Designing a nanobody against Gp10

The target is the protein Gp10, or possibly one domain of it. Its site combines a helical face with neighbouring strands and a loop.

Target sequence: MSALVVRNAIGSVGAAKGYAGAAATGAKSPYYVVSRVSGARDMAIGGATGGKSGVYQIDAYASTYTDADALADRVIERAYAAEQFSVGGVNDLPDDYSSDSGDFRVSLEISVEF

Starting nanobody: QVQLVETGGGLVQAGGSLRLSCAASGRADGLSAMAWFRQAPGTEREFVALIFSSGTAVYADSVKGRFVISRDNDKNMAYLQMNSLKSEDTAIYYCGARFSTGNYNLLNPNAYGYWGQGTQVTVSS

Backbone model:
Amino acid sequence: MSALVVRNAIGSVGAAKGYAGAAATGAKSPYYVVSRVSGARDMAIGGATGGKSGVYQIDAYASTYTDADALADRVIERAYAAEQFSVGGVNDLPDDYSSDSGDFRVSLEISVEF
Amino acid sequence: QVQLVETGGGLVQAGGSLRLSCAASGRADGLSAMAWFRQAPGTEREFVALIFSSGTAVYADSVKGRFVISRDNDKNMAYLQMNSLKSEDTAIYYCGARFSTGNYNLLNPNAYGYWGQGTQVTVSS
């Protein structure tokens, strides 16, 4: 649920579609995925309280490393601008290359407060 | 390779306004973000506001609704309109700038590779 809130706030970046949790089968780069790493859920009845937090991984995929890196930059810009949450910090994660898809992956971890 | 110069600081009464300017020169084309930080005596530099080249702005909670950051990409200028000033806004204000590389912790001074000399803002009660 909260990964979807993060994805919805960022939206599509040019041709790059955002996914929460996992990309659709057959997704074509460029795209990005938002996955929850950790977080607290508030079980308040009748409404959310302020002060929820979470850590999310953002994986940006593109056919070149430069395009994946640029996509990651744009995603982070939109996360900072989001009204639905505040970004508390950003950490780089290891990047990757998939011979199966021919895509590069640039990964970041963001901490947010809703 | 980028030089930043702040102007517009000074003494102002509480409730008043000031407008700061930051001019970037040198190889300043393509700066991804420009930001204002401030430092009161005995404290660390504190984030005030940043603006991306897209025009998207981010504010510290303590200034939201009172300060407005803006940017002119063609002139490599950033501006900070400071309204409803309070005594706790008294500080040296620094302009920072960055290209789109490296540290993405944009509320942290370490994300910015270039800095101006600072301009003093003093708010009298």

Numbering is sequential along each chain and follows no antibody scheme. All structures and outcomes here are computed, and none has been tested by experiment.

The starting nanobody engages the target through its CDR2 loop (Phe52, Ser54, Thr56, Val58) and CDR3 loop (Ser100, Tyr104, Asn105, Leu106, Leu107). Each candidate mutates the parent sequence, meaning the best nanobody so far, and is compared with it.

1. Our model suggests that mutating phenylalanine 52 to tyrosine, leucine 106 to lysine and leucine 107 to isoleucine hinders recognition of the target. In the parent, all three rest against target Tyr80, and Phe52 also against Glu77. The candidate has no reliable placement, so the responsible mutation is unknown, and the parent stays.

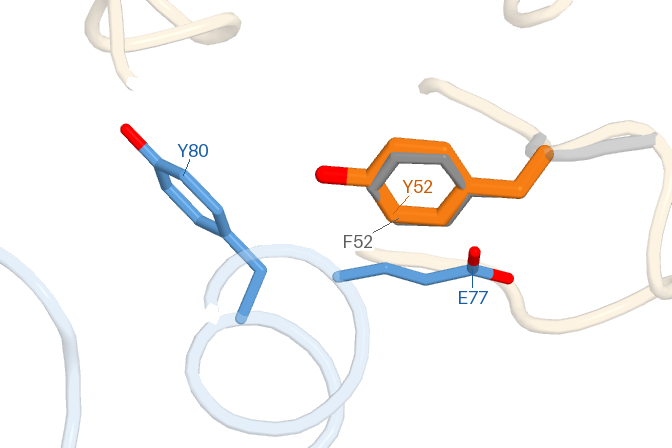
Phenylalanine 52 to tyrosine, laid onto the parent's pose beside target Glu77 and Tyr80, with the old side chain gray, the new one orange and target residues blue. Each close-up shows one of several predicted models, with close polar atoms joined by dashes; the text goes by what most predictions agree on, which may be fewer bonds.

2. The interface after mutating threonine 56 to leucine and leucine 106 to arginine is predicted to be less stable. Thr56 had packed against target Ala81, and Leu106 against Tyr80. A charge may suit that aromatic contact poorly, but no dependable pose emerges, and the candidate is dropped.

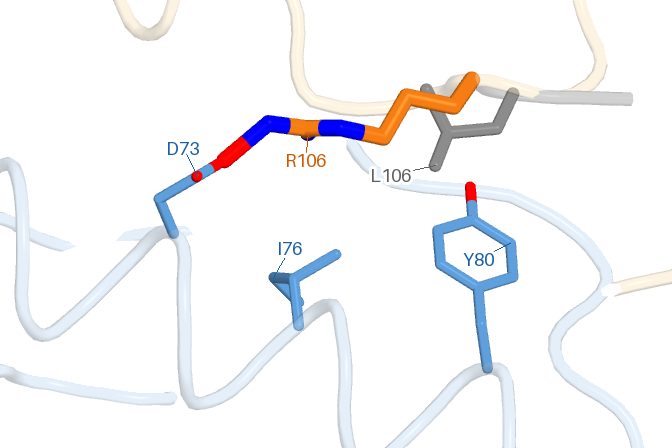
Leucine 106 to arginine, near target Asp73, Ile76 and Tyr80.

3. With phenylalanine 52 mutated to asparagine and leucine 107 to glutamine, predicted affinity goes down. Polar amides replace hydrophobic groups that covered target Tyr80, which may explain why the pose becomes uncertain. Neither mutation is kept.

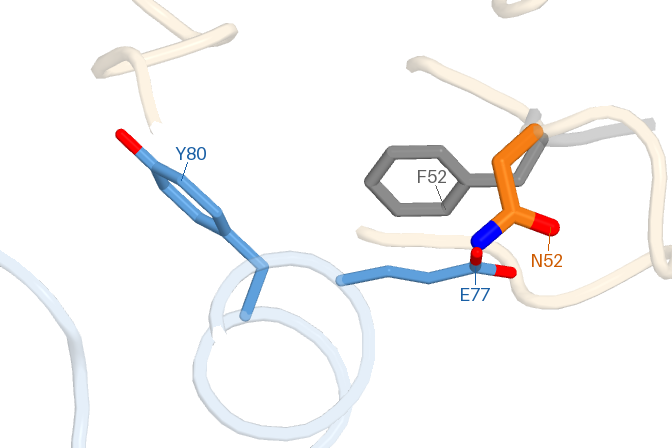
Phenylalanine 52 to asparagine, laid onto the parent's pose beside target Glu77 and Tyr80.

4. The candidate mutating phenylalanine 52 to lysine and serine 54 to histidine is expected to bind less strongly than the parent. Lysine could in principle pair with target Glu77, but the candidate gives up both the ring and the hydroxyl that contacted it. Its placement is unresolved, and the parent stays.

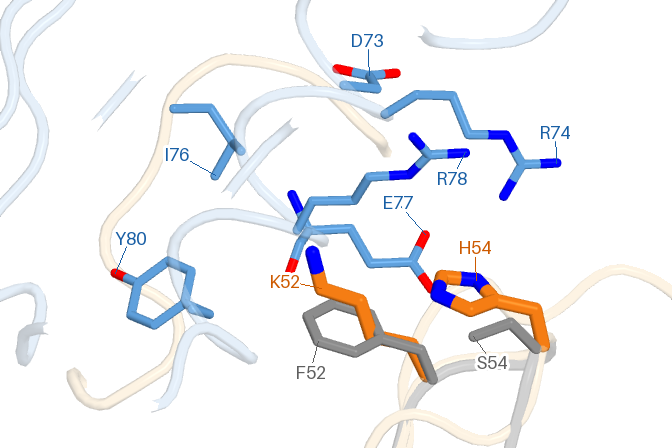
Phenylalanine 52 to lysine and serine 54 to histidine, laid onto the parent's pose near target Arg74, Glu77, Arg78 and Tyr80.

5. Our model suggests that mutating alanine 57 to threonine, glycine 102 to lysine and tyrosine 104 to phenylalanine enhances recognition. Position 57, in CDR2, makes no lasting contact either way. In CDR3, Lys102 forms a salt bridge with target Asp95 where glycine had no steady partner. Phe104 lacks tyrosine's hydrogen bond to Asp73, but packs against target Asp69, Ala72, Asp73, Val106 and Leu108, and its backbone bond moves from Tyr80 to Asp92. The new charge pair plausibly helps, although its share cannot be separated. This candidate becomes the parent.

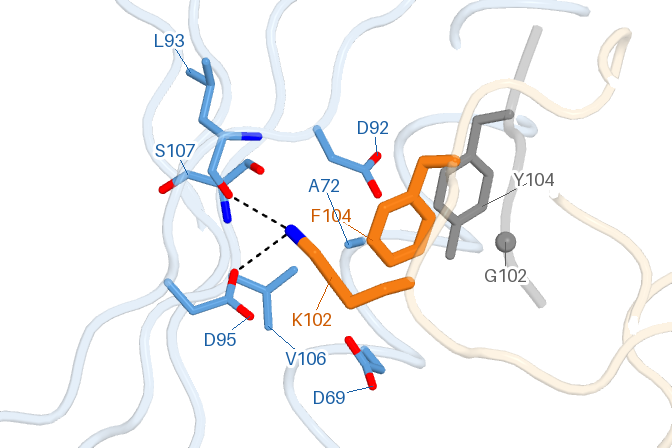
Tyrosine 104 to phenylalanine and glycine 102 to lysine, near target Asp69, Ala72, Asp92 and Asp95.

6. The interface after mutating serine 100 to leucine and phenylalanine 104 to leucine is predicted to be far less stable. Leucine can supply neither serine's hydrogen bond to target Asp73 nor the flat ring that lay between helix and strand. No convincing pose is found, and the parent stays.

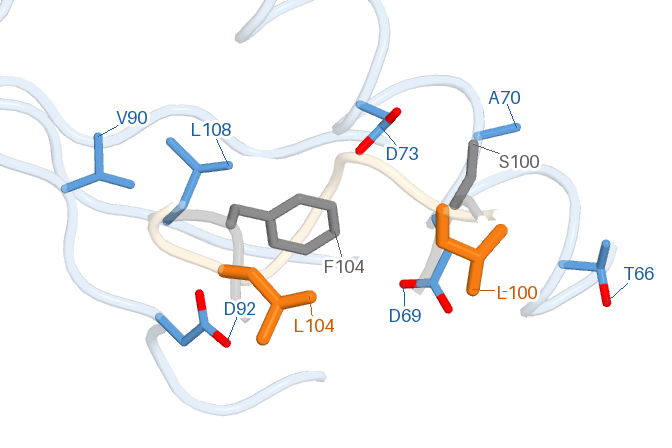
Phenylalanine 104 to leucine and serine 100 to leucine, laid onto the parent's pose near target Asp69, Asp73 and Leu108.

7. With threonine 56 mutated to leucine, valine 58 to isoleucine and phenylalanine 104 to isoleucine, predicted affinity falls sharply. The mutations remove the hydroxyl that Thr56 now offers target Glu77, add bulk beside Tyr80 and take away the ring at 104. Without a trustworthy pose these effects cannot be weighed, and all three mutations are dropped.

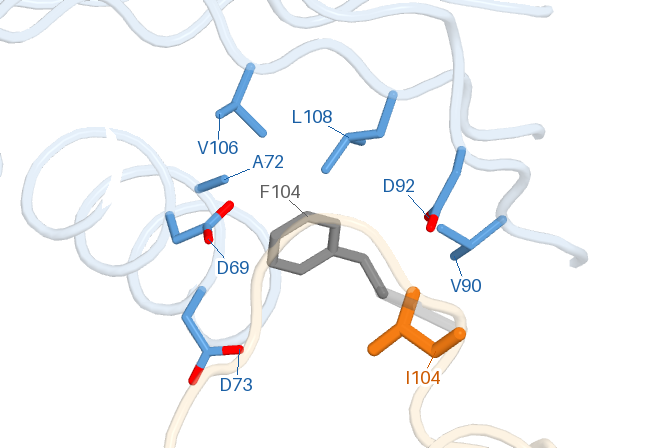
Phenylalanine 104 to isoleucine, laid onto the parent's pose near target Ala72, Val106 and Leu108.

8. The candidate mutating phenylalanine 52 to glutamine and leucine 107 to phenylalanine is expected to bind much less strongly. The original residues packed against target Glu77 and Tyr80, respectively. Losing one ring or accommodating another may spoil the fit, but the pose is too uncertain to tell. The parent stays.

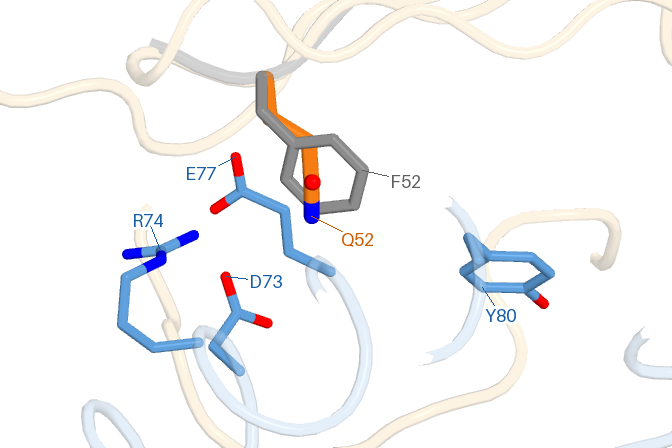
Phenylalanine 52 to glutamine, laid onto the parent's pose near target Glu77 and Tyr80.

9. Our model suggests that mutating serine 100 to threonine and leucine 107 to arginine greatly hinders recognition. Threonine retains a hydroxyl for target Asp73, whereas arginine puts a charge where leucine met Tyr80. The latter is the more drastic change, but no reliable pose shows its effect. Neither is kept.

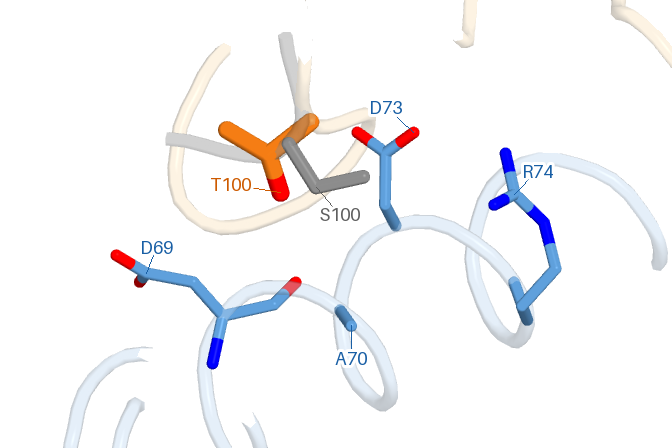
Serine 100 to threonine, laid onto the parent's pose near target Ala70 and Asp73.

10. The interface after mutating serine 100 to proline and phenylalanine 104 to arginine is predicted to be more stable. Pro100 loses the hydrogen bond to target Asp73 and only grazes it. Arg104, however, forms salt bridges with target Asp69, Asp73 and Asp92, bonds to the Asp69 backbone and packs against Ile76 and Leu108. Arginine probably suits this spot because its stem can cover hydrophobic surface while its tip meets acids. Binder Lys102 also gains contacts with target Tyr65 and Asp69. This candidate becomes the parent.

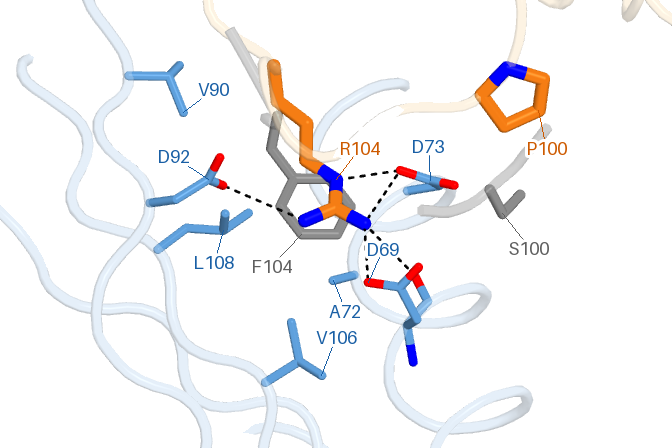
Phenylalanine 104 to arginine and serine 100 to proline, near target Asp69, Asp73, Asp92 and Leu108.

11. With proline 100 mutated to serine and lysine 102 to arginine, predicted affinity goes up. Ser100 restores the hydrogen bond to target Asp73. Arg102 keeps lysine's links to Tyr65, Asp69 and Asp95 and adds a salt bridge with Asp92, perhaps because its broad guanidinium group spans more partners. Either mutation could contribute, and both pass into the new parent.

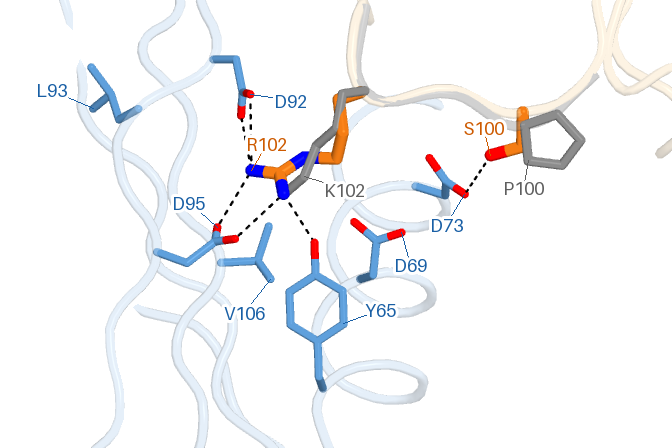
Lysine 102 to arginine and proline 100 to serine, near target Tyr65, Asp69, Asp73, Asp92 and Asp95.

12. The candidate mutating serine 54 to glycine and arginine 104 to phenylalanine is expected to bind far less strongly. Gly54 loses the hydrogen bond to target Glu77. The pose shifts, and Phe104 retains only a backbone bond to Tyr80, without the salt bridges or the packing it had in candidate 5. A residue's contacts evidently depend on its neighbours. The parent stays.

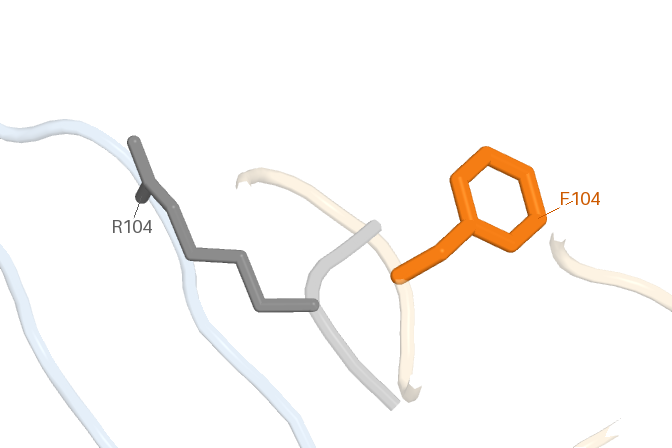
Arginine 104 to phenylalanine, with the parent laid onto the candidate's pose and no target residue close enough to draw.

13. Our model suggests that mutating serine 54 to glycine, valine 58 to isoleucine and leucine 107 to phenylalanine strongly hinders recognition. Position 54 again releases target Glu77, and Ile58 scarcely reaches Tyr80, although Phe107 still packs there. Binder Ser100 and Asn105 also lose their hydrogen bonds to target Asp73 and the Val90 backbone. The candidate is dropped.

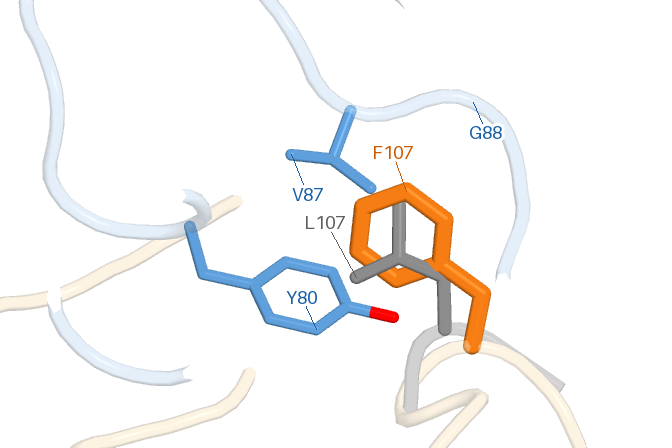
Leucine 107 to phenylalanine, near target Tyr80, Val87 and Gly88.

14. The interface after mutating arginine 102 to lysine and leucine 107 to tyrosine is predicted to be much less stable. Lys102 gives up the salt bridge with target Asp92, but binder Arg104 takes it over, and Tyr107 still meets target Tyr80. Binder Asn105 again loses its bond to Val90. These modest changes do not fully explain so large a decline. The parent stays.

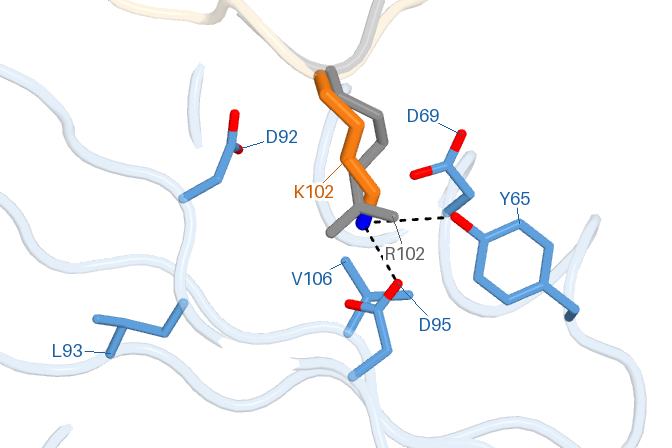
Arginine 102 to lysine, near target Tyr65, Asp69, Asp92 and Asp95.

15. With arginine 102 mutated to asparagine and leucine 107 to phenylalanine, predicted affinity drops steeply. Short, neutral Asn102 merely packs against target Asp92, losing the salt bridges and the Tyr65 hydrogen bond. Phe107 stays on Tyr80, but the bond from binder Asn105 to target Val90 disappears once more, suggesting that a ring at 107 disturbs the loop. Neither mutation is kept.

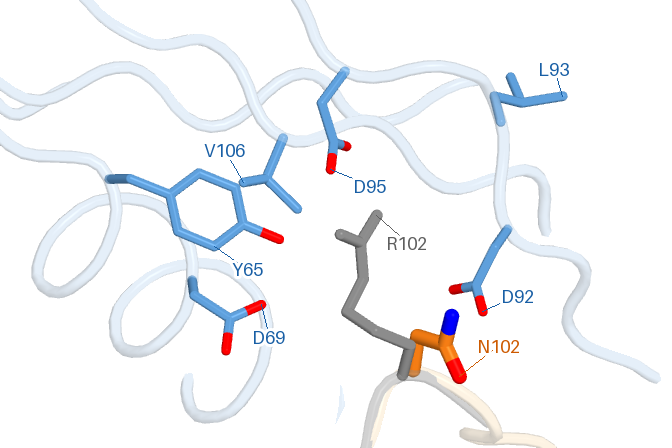
Arginine 102 to asparagine, near target Tyr65, Asp69, Asp92 and Asp95.

16. The candidate mutating phenylalanine 52 to valine and arginine 104 to lysine is expected to bind much less strongly. Valine offers less surface to target Glu77, and lysine keeps the charge facing Asp69 and Asp73 but lacks arginine's spread of hydrogen-bond donors. No credible pose distinguishes these explanations, and the parent stays.

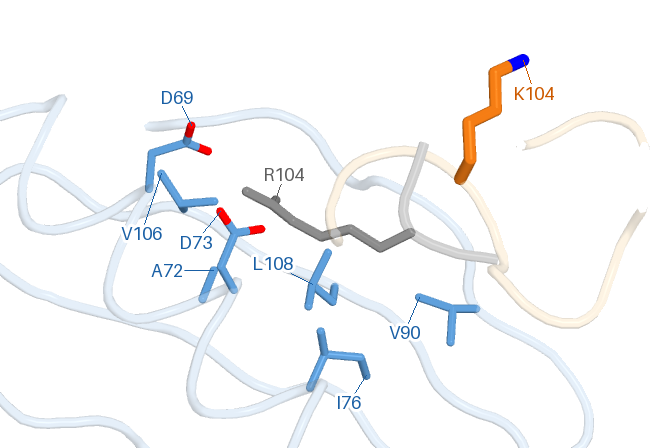
Arginine 104 to lysine, laid onto the parent's pose near target Asp69, Asp73, Ile76 and Leu108.

The best design is candidate 11, which has a confidently modelled interface and is predicted to bind far better than the starting nanobody. Its net mutations are alanine 57 to threonine, glycine 102 to arginine and tyrosine 104 to arginine.

Final sequence: QVQLVETGGGLVQAGGSLRLSCAASGRADGLSAMAWFRQAPGTEREFVALIFSSGTTVYADSVKGRFVISRDNDKNMAYLQMNSLKSEDTAIYYCGARFSTRNRNLLNPNAYGYWGQGTQVTVSS

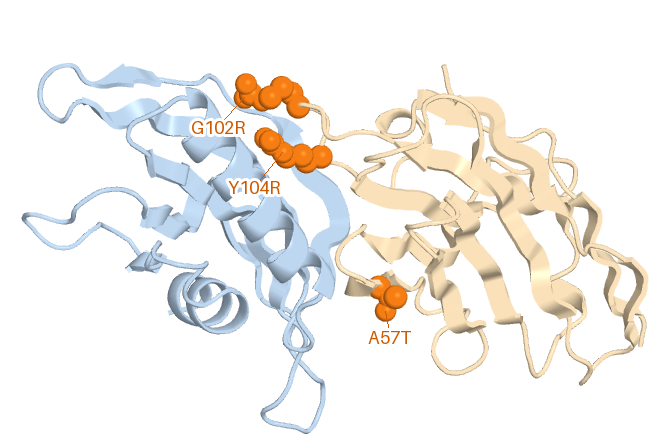
The final complex, with the target pale blue, the binder pale orange and side chains that differ from the start as orange spheres.

The predictions favor long, positively charged side chains facing the target's Asp69, Asp73, Asp92 and Asp95. Arginines at binder positions 102 and 104 fill this role, the latter also covering target Ile76 and Leu108. Small hydroxyl-bearing residues complement them, with Ser100 bonding to target Asp73, and Ser54 and Thr56 to Glu77. Binder Val58, Leu106 and Leu107 provide aliphatic packing against target Tyr80, Phe52 rests on Glu77, and Asn105 bonds to the Val90 backbone.

The predictions disfavor replacing Phe52, removing the hydroxyl at 54 or 56, placing a positive charge at 106, or putting aromatic, polar or charged residues at 107. Because every candidate combines mutations, these preferences are inferred from recurring patterns and are not established for any single position.